An antibody Fv against a GNAT family acetyltransferase

The starting design is an antibody Fv modelled across strands, loops and a helix of a GNAT family acetyltransferase from Actinomycetes. All structures and binding changes here are computed predictions, not measurements.

Target: MWAHILRLDPAPGRIVVAERDGRVAGFAFAGSAQHPDARKNTEPARDLHLFSIYLLADEHGAGAGHALLEATIGQNPAQLWVIGANEHARRFYERHGFEPDGCMVEDPELNGIVEFRMVR

Starting design: VH: EVQLVQSGAEVKKPGESLKISCKGSGYTFTSYYIGWVRQMPGKGLEWMGIIFAKSGNTRYSPSFQGQVTISADKSITTAYLQWSSLKASDTAMYYCARTGLYNGLDYWGQGTLVTVSS VL: DIVMTQTPLSSPVTLGQPASISCRSSQSLSYGDGDNPVSWLQQRPGQPPRLLIYDDGNRASGVPDRFSGSGAGTDFTLKISRVEAEDVGVYYCMQDVYLPFTFGGGTKVEIK

Predicted structure:
Amino acid sequence: MWAHILRLDPAPGRIVVAERDGRVAGFAFAGSAQHPDARKNTEPARDLHLFSIYLLADEHGAGAGHALLEATIGQNPAQLWVIGANEHARRFYERHGFEPDGCMVEDPELNGIVEFRMVR
Amino acid sequence: EVQLVQSGAEVKKPGESLKISCKGSGYTFTSYYIGWVRQMPGKGLEWMGIIFAKSGNTRYSPSFQGQVTISADKSITTAYLQWSSLKASDTAMYYCARTGLYNGLDYWGQGTLVTVSS
Amino acid sequence: DIVMTQTPLSSPVTLGQPASISCRSSQSLSYGDGDNPVSWLQQRPGQPPRLLIYDDGNRASGVPDRFSGSGAGTDFTLKISRVEAEDVGVYYCMQDVYLPFTFGGGTKVEIK
């Protein structure tokens, strides 16, 4: 996975990995909002898109999430998609300046689950 | 305190138009969605559609797509539900409800009873 | 459309006894680590609906702790540990994972 993504990565974006005690604790992936996976058949609201940020549950609140955001998107304007059920993720994005912009999609790769766009 | 205050009951004839309102107060109106819910007499709840107050982006239930129009005027913190031509089968209680999509439909209006009869 | 099937349709309960309401979805509503997206509403006679429970069994503001929600996948439950007279009404489950959003058919709780 990572080796394949890294070889393709310079065109679509940046991947960063967080490690603790030699073990992967999380990762983040950001890139152009023009990428089809960012657009999802909508007009982008920002140039930069956060595709994913993943943390092991015991790393939440330990500062790794902030570090991953800084390493991928810095303080730049950006957009992302989130499913509506994940209060913890939404609180994290809100603390980092993201807010919903009202755009929503039924995502075929999630079997039609609704995703909501947030922007900073 | 968060409040959603709906316009008063309506008695109409088939073929007439109608626009009912839902005024939000006590919160940042442009940060939330407003949903509309129909309850036919003696029946359960039906989701009609949703609007994001800031952008006006809407989604309709397929059962209501093309049957009603949902809109909002953010300058007066008000959402609307409207029909261009009412039918007797539109007789129902209509509720507006707020959501941020992660806290459920957390505040509800008092309802607007619409009666359509010849 | 996701069908939300509630059982029982009517639940007569003696004051102080528990009540349990089931909601079954026509397909799994779980995704990732946030496994219970179902919310629960209470509608007292002559009143608008009121939110009781939202994502992952969180109680809405002002809702007593005798109400609890649980479940995952296709099976979800609302429990009232000790039914009080004020709990009379119709209870609805709701999903907002797939468009269109859908409600269960309702369960009437009444005192026998």

Residues are numbered sequentially along each chain. Heavy-chain Tyr33 and Phe52 cover the target stretch from Pro100 to Met104, flanked by salt bridges from heavy-chain Lys54 and Arg59 to target Glu99 and Glu106. Light-chain Tyr31, Val97 and Tyr98 gather around target Ile113.

Light-chain Pro37 to Met, Tyr54 to Ser and Leu99 to Val: a probable large impairment of binding relative to the start. Leu99 rests against target Glu106 and Val114, whereas Pro37 and Tyr54 only graze target Ala85 and Glu87. The mutant cannot be placed reliably, and the loss cannot be assigned to any one mutation.

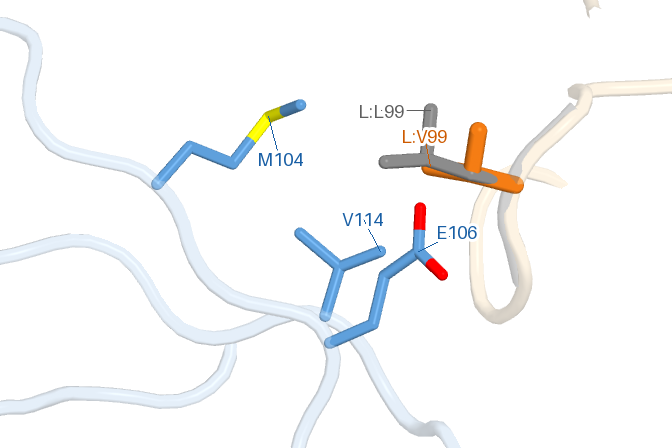
Light-chain Leu99 to Val near target Met104, Glu106 and Val114, with the old side chain gray, the new one orange and the target's residues blue. Here and below, any dashes link polar atoms that lie close in one sampled model; some don't hold up in repeat predictions, and the text doesn't count them.

Heavy-chain Gly100 to Tyr is modelled next, and it appears to enhance binding. Glycine makes no steady contact, but tyrosine lies against target Pro100 and Glu94 and hydrogen-bonds to the glutamate. Neighbouring heavy-chain Leu101 gains contact with target Arg90, Pro100 and Met118, while heavy-chain Tyr102 leaves that arginine. The ring seems to fill vacant space and help seat the loop. This mutant becomes the running best.

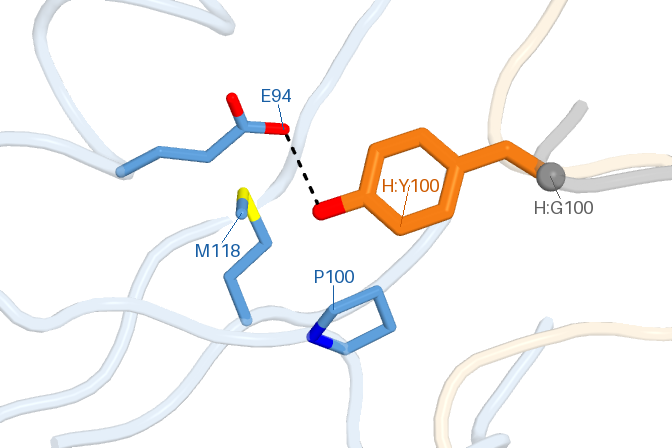
Heavy-chain Gly100 to Tyr beside target Glu94, Pro100 and Met118.

Against the running best, heavy-chain Tyr33 to Glu and Arg59 to Val with light-chain Tyr98 to Ala likely lose heavily on binding. The mutations remove the rings lying on target Met104 and Ile113, along with the salt bridge to target Glu106. No dependable binding mode emerges, plausibly because several supports go at once.

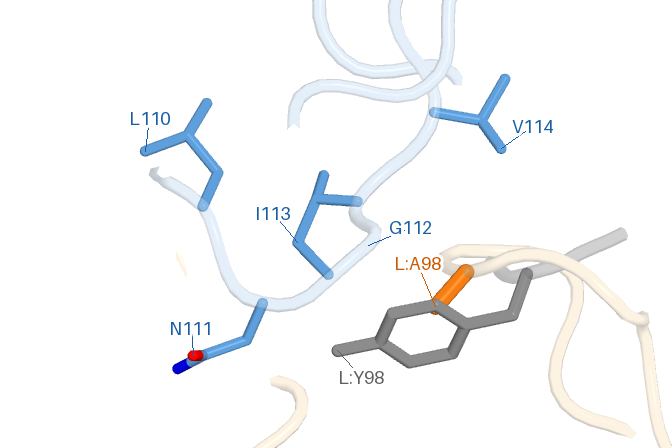
Light-chain Tyr98 to Ala beside target Leu110 through Val114.

With heavy-chain Tyr33 to Trp, Leu101 to Arg and Tyr102 to Asn in place, predicted binding falls sharply. All three original residues touch target Phe116. Arginine would bring positive charge into a largely nonpolar site beside target Arg90, but this is only a possible cause, since the mutant's placement is uncertain.

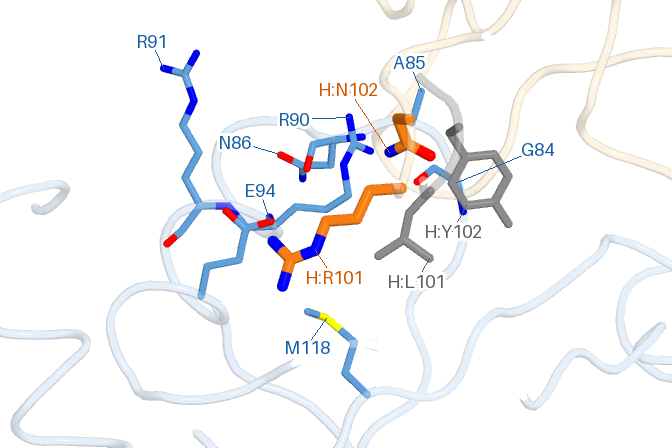
Heavy-chain Leu101 to Arg and Tyr102 to Asn, overlaid on the earlier pose near target Gly84, Arg90 and Met118.

Light-chain Tyr98 to Phe: probably no change in binding. Either ring lies against target Gly112 and Ile113, which suggests that the hydroxyl adds little. The running best keeps tyrosine.

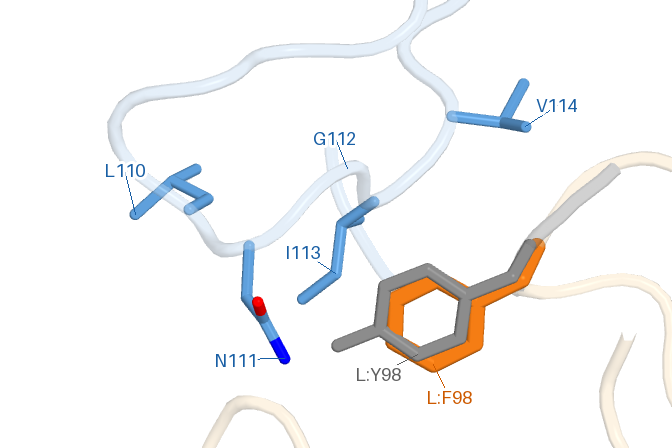
Light-chain Tyr98 to Phe beside target Gly112 and Ile113.

The next modelled mutant combines heavy-chain Tyr33 to Arg and Leu101 to Ile with light-chain Tyr31 to Phe, and it appears to impair binding severely. The original residues meet nonpolar target side chains, including Met104, Phe116 and Ile83, and the new contacts cannot be established. Trading a ring for a charge is the most drastic step, though the subtler mutations may also contribute.

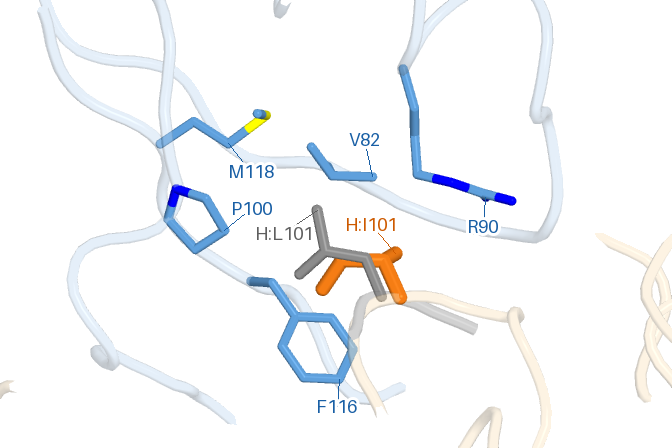
Heavy-chain Leu101 to Ile, overlaid on the earlier pose near target Val82, Phe116 and Met118.

Against the running best, heavy-chain Tyr33 to Ala likely loses on binding by a wide margin. Tyrosine spans target Gly102, Met104 and Phe116, a surface that a methyl group could hardly cover, and the mutant finds no convincing fit. This lone mutation suggests that losing Tyr33 may also have hurt the earlier combinations.

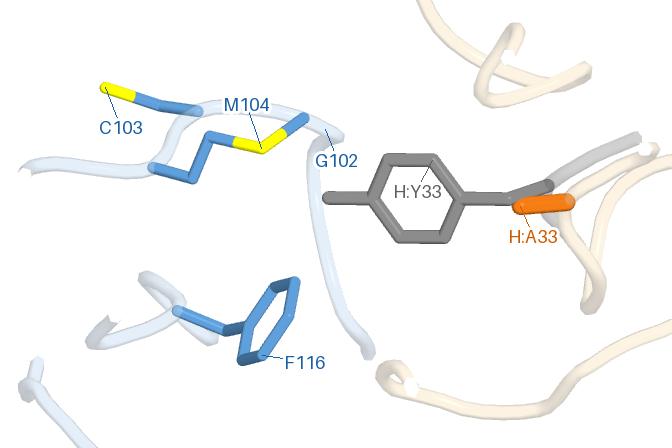
Heavy-chain Tyr33 to Ala beside target Gly102, Met104 and Phe116.

With heavy-chain Arg59 to Val and Leu101 to Trp and light-chain Tyr98 to Gln in place, computed binding falls steeply. Valine cannot form the salt bridge to target Glu106, glutamine offers target Ile113 no ring, and tryptophan may overfill the space by target Met118. Without a trustworthy structure, these explanations remain tentative.

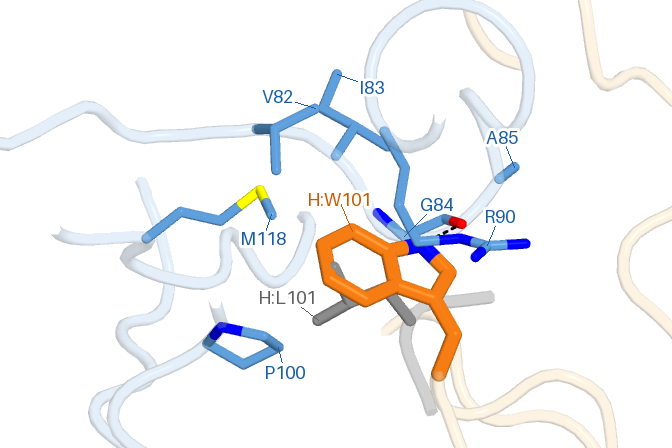
Heavy-chain Leu101 to Trp near target Val82, Arg90 and Met118.

Light-chain Tyr31 to Met: a probable wash for binding. The flexible methionine keeps contact with target Ile113 and exchanges target Ile83 and Leu110 for Gly84 and Ala85. Heavy-chain Leu101 meanwhile gains target Val82 but loses target Met118 and a backbone hydrogen bond to target Arg90. The exchanges seem to balance, and tyrosine stays.

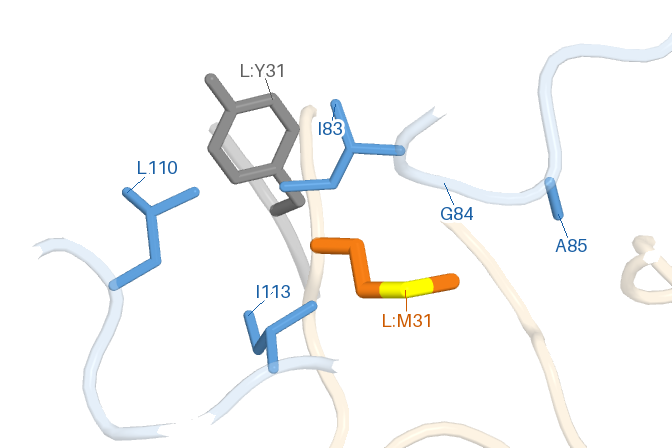
Light-chain Tyr31 to Met among target Ile83, Ala85, Leu110 and Ile113.

When heavy-chain Tyr102 to Pro is modelled, it appears to leave binding unaffected. Tyrosine covers target Ile83 through Ala85 and Phe116, and hydrogen-bonds to the target backbone at Gly84 and Val114. Proline retains only Phe116, and heavy-chain Leu101 and Asn103 lose their hydrogen bonds to target Arg90. The contacts do not explain this tolerance. The mutation is not carried forward.

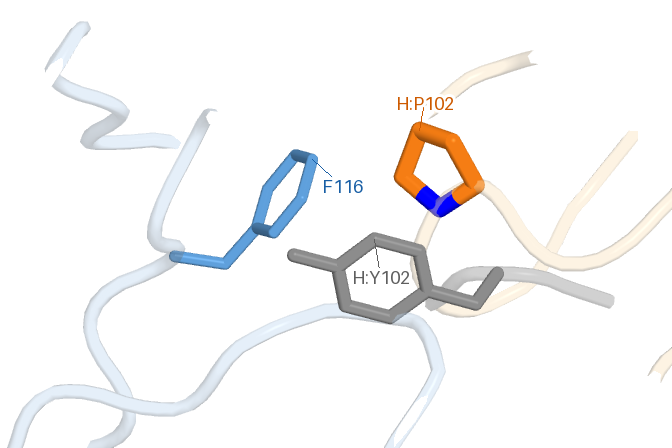
Heavy-chain Tyr102 to Pro beside target Phe116, with the old binder overlaid on the new pose.

Against the running best, heavy-chain Leu101 to Ser likely loses on binding. Leucine nestles among target Arg90, Pro100, Phe116 and Met118, whereas the small, polar serine only brushes the first two. Heavy-chain Tyr102 also loses its hydrogen bonds to the target backbone. The site seems to need nonpolar bulk.

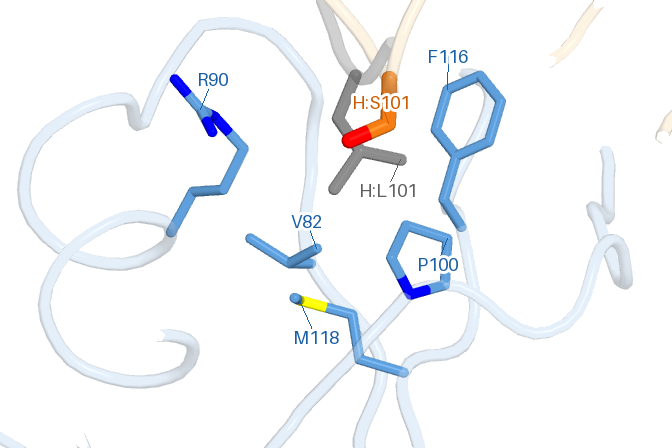
Heavy-chain Leu101 to Ser among target Arg90, Pro100, Phe116 and Met118.

With light-chain Val97 to Tyr in place, predicted binding rises. Tyrosine preserves the contact with target Ile113 and the main-chain hydrogen bond with target Val114. It also reaches target Gly84 and Ala85, hydrogen-bonding to the backbone of the latter, while heavy-chain Tyr102 gains a hydrogen bond to the backbone of target Val82. The longer reach plausibly explains the gain, and this mutant becomes the running best.

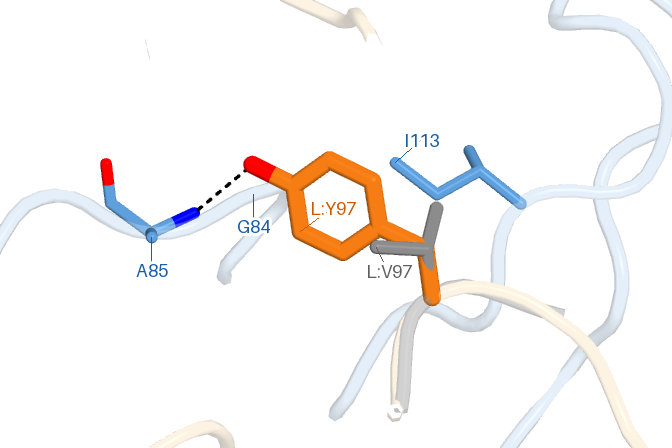
Light-chain Val97 to Tyr beside target Gly84, Ala85 and Ile113.

Heavy-chain Tyr100 to Phe: a probable large impairment of binding. Only the hydroxyl is removed, yet the Fv can no longer be positioned with confidence. The hydrogen bond to target Glu94 therefore seems important. Since glycine here allows a defined complex in the starting design, a bare ring may carry a cost of its own, covering the carboxylate without offering it a partner.

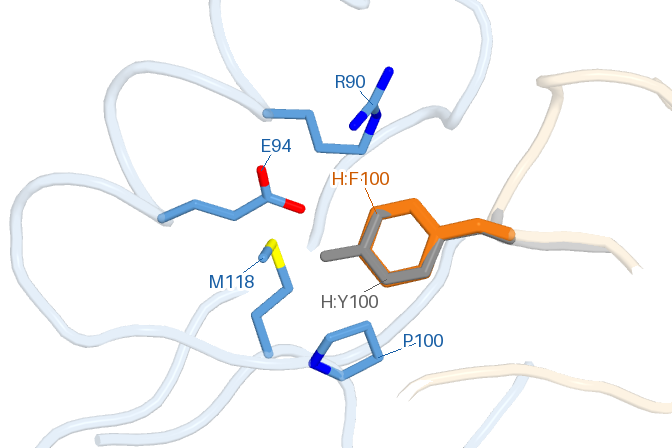
Heavy-chain Tyr100 to Phe beside target Arg90, Glu94 and Pro100.

Heavy-chain Ser55 to Asn and Tyr102 to Gly are modelled with light-chain Tyr97 to Val, and together they appear to leave binding unchanged. Asparagine hydrogen-bonds to the backbone of target Asp101, which serine only skims. Glycine keeps just a faint contact with target Phe116, valine withdraws from target Gly84 and Ala85, and light-chain Asn58 loses its hydrogen bond to target Glu87. The new bond may offset some of this, but the contacts do not fully explain the tie. The running best stands.

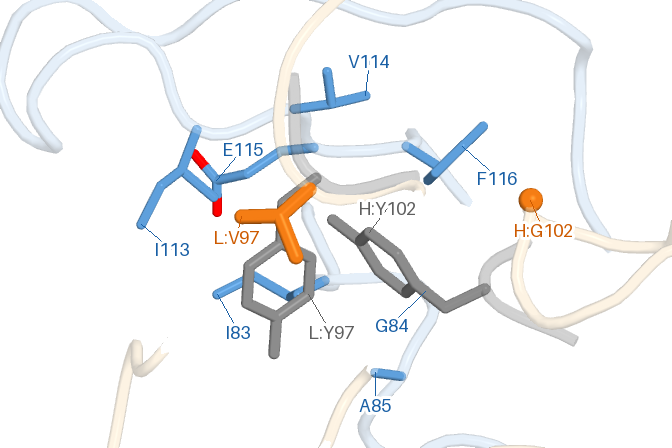
Heavy-chain Tyr102 to Gly and light-chain Tyr97 to Val near target Ala85, Ile113 and Phe116.

Against the running best, light-chain Asn58 to Gln likely ties on binding. Both amides hydrogen-bond to target Glu87, so the extra length seems immaterial, and the mutation is left behind.

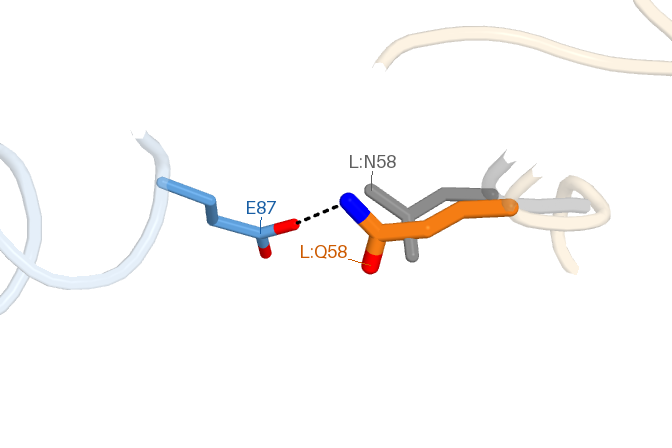
Light-chain Asn58 to Gln beside target Glu87.

With heavy-chain Tyr102 to Gly and light-chain Asn58 to Ile and Asp96 to Met in place, computed binding rises. Glycine gives up the tyrosine's hydrogen bonds and most of its packing, and isoleucine leans on target Glu87 instead of hydrogen-bonding to it. Heavy-chain Tyr100 gains target Met118, while light-chain Tyr97 loses target Gly84 and its hydrogen bond to target Ala85. Neither residue at light-chain position 96 touches the target steadily, so any effect of removing that charge is presumably indirect. The contacts leave the gain unexplained, and no single mutation can be credited. All three are carried forward.

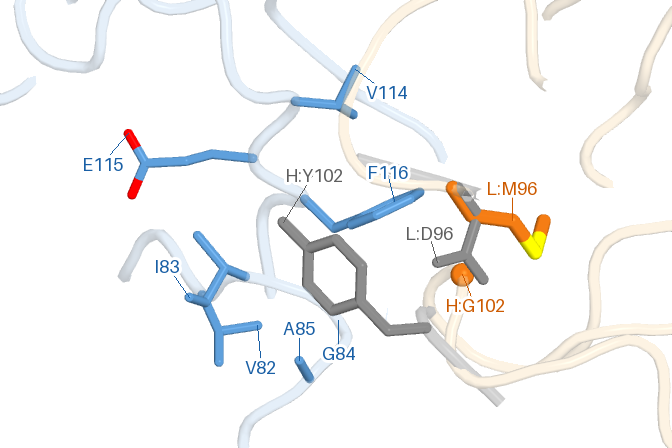
Heavy-chain Tyr102 to Gly and light-chain Asp96 to Met near target Gly84, Val114 and Phe116.

This mutant is the best overall, with a confidently modelled interface and far better predicted binding than the start. It carries heavy-chain Tyr100 and Gly102 and light-chain Ile58, Met96 and Tyr97.

Final design: VH: EVQLVQSGAEVKKPGESLKISCKGSGYTFTSYYIGWVRQMPGKGLEWMGIIFAKSGNTRYSPSFQGQVTISADKSITTAYLQWSSLKASDTAMYYCARTYLGNGLDYWGQGTLVTVSS VL: DIVMTQTPLSSPVTLGQPASISCRSSQSLSYGDGDNPVSWLQQRPGQPPRLLIYDDGIRASGVPDRFSGSGAGTDFTLKISRVEAEDVGVYYCMQMYYLPFTFGGGTKVEIK

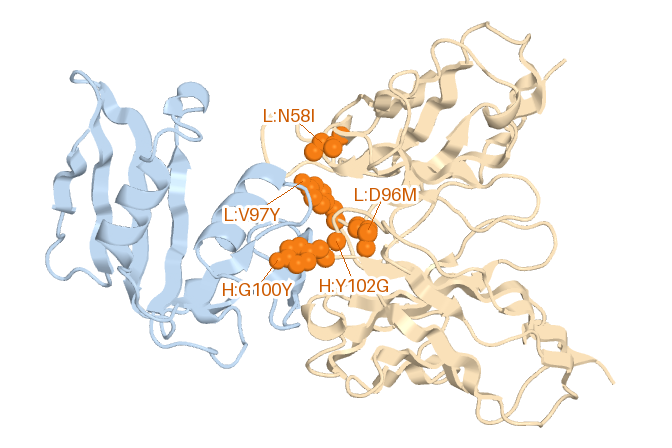
The final complex, with the target pale blue, the binder pale orange and side chains that differ from the start as orange spheres.

For this target, the predictions favor an interface built on heavy-chain Tyr33 over target Met104 and Phe116, heavy-chain Tyr100 with its hydroxyl at target Glu94, and heavy-chain Leu101 against target Phe116 and Met118. Light-chain position 97 benefits from a tyrosine reaching toward target Ala85. The salt bridges to target Glu99 and Glu106 are retained, though neither is tested alone.

There is more latitude at light-chain positions 31 (Tyr or Met), 98 (Tyr or Phe) and 58 (Asn, Gln or, in combination, Ile), and heavy-chain position 102 can do without its ring. The predictions argue against cutting heavy-chain Tyr33 down to alanine, removing the hydroxyl of heavy-chain Tyr100, or making heavy-chain Leu101 small and polar.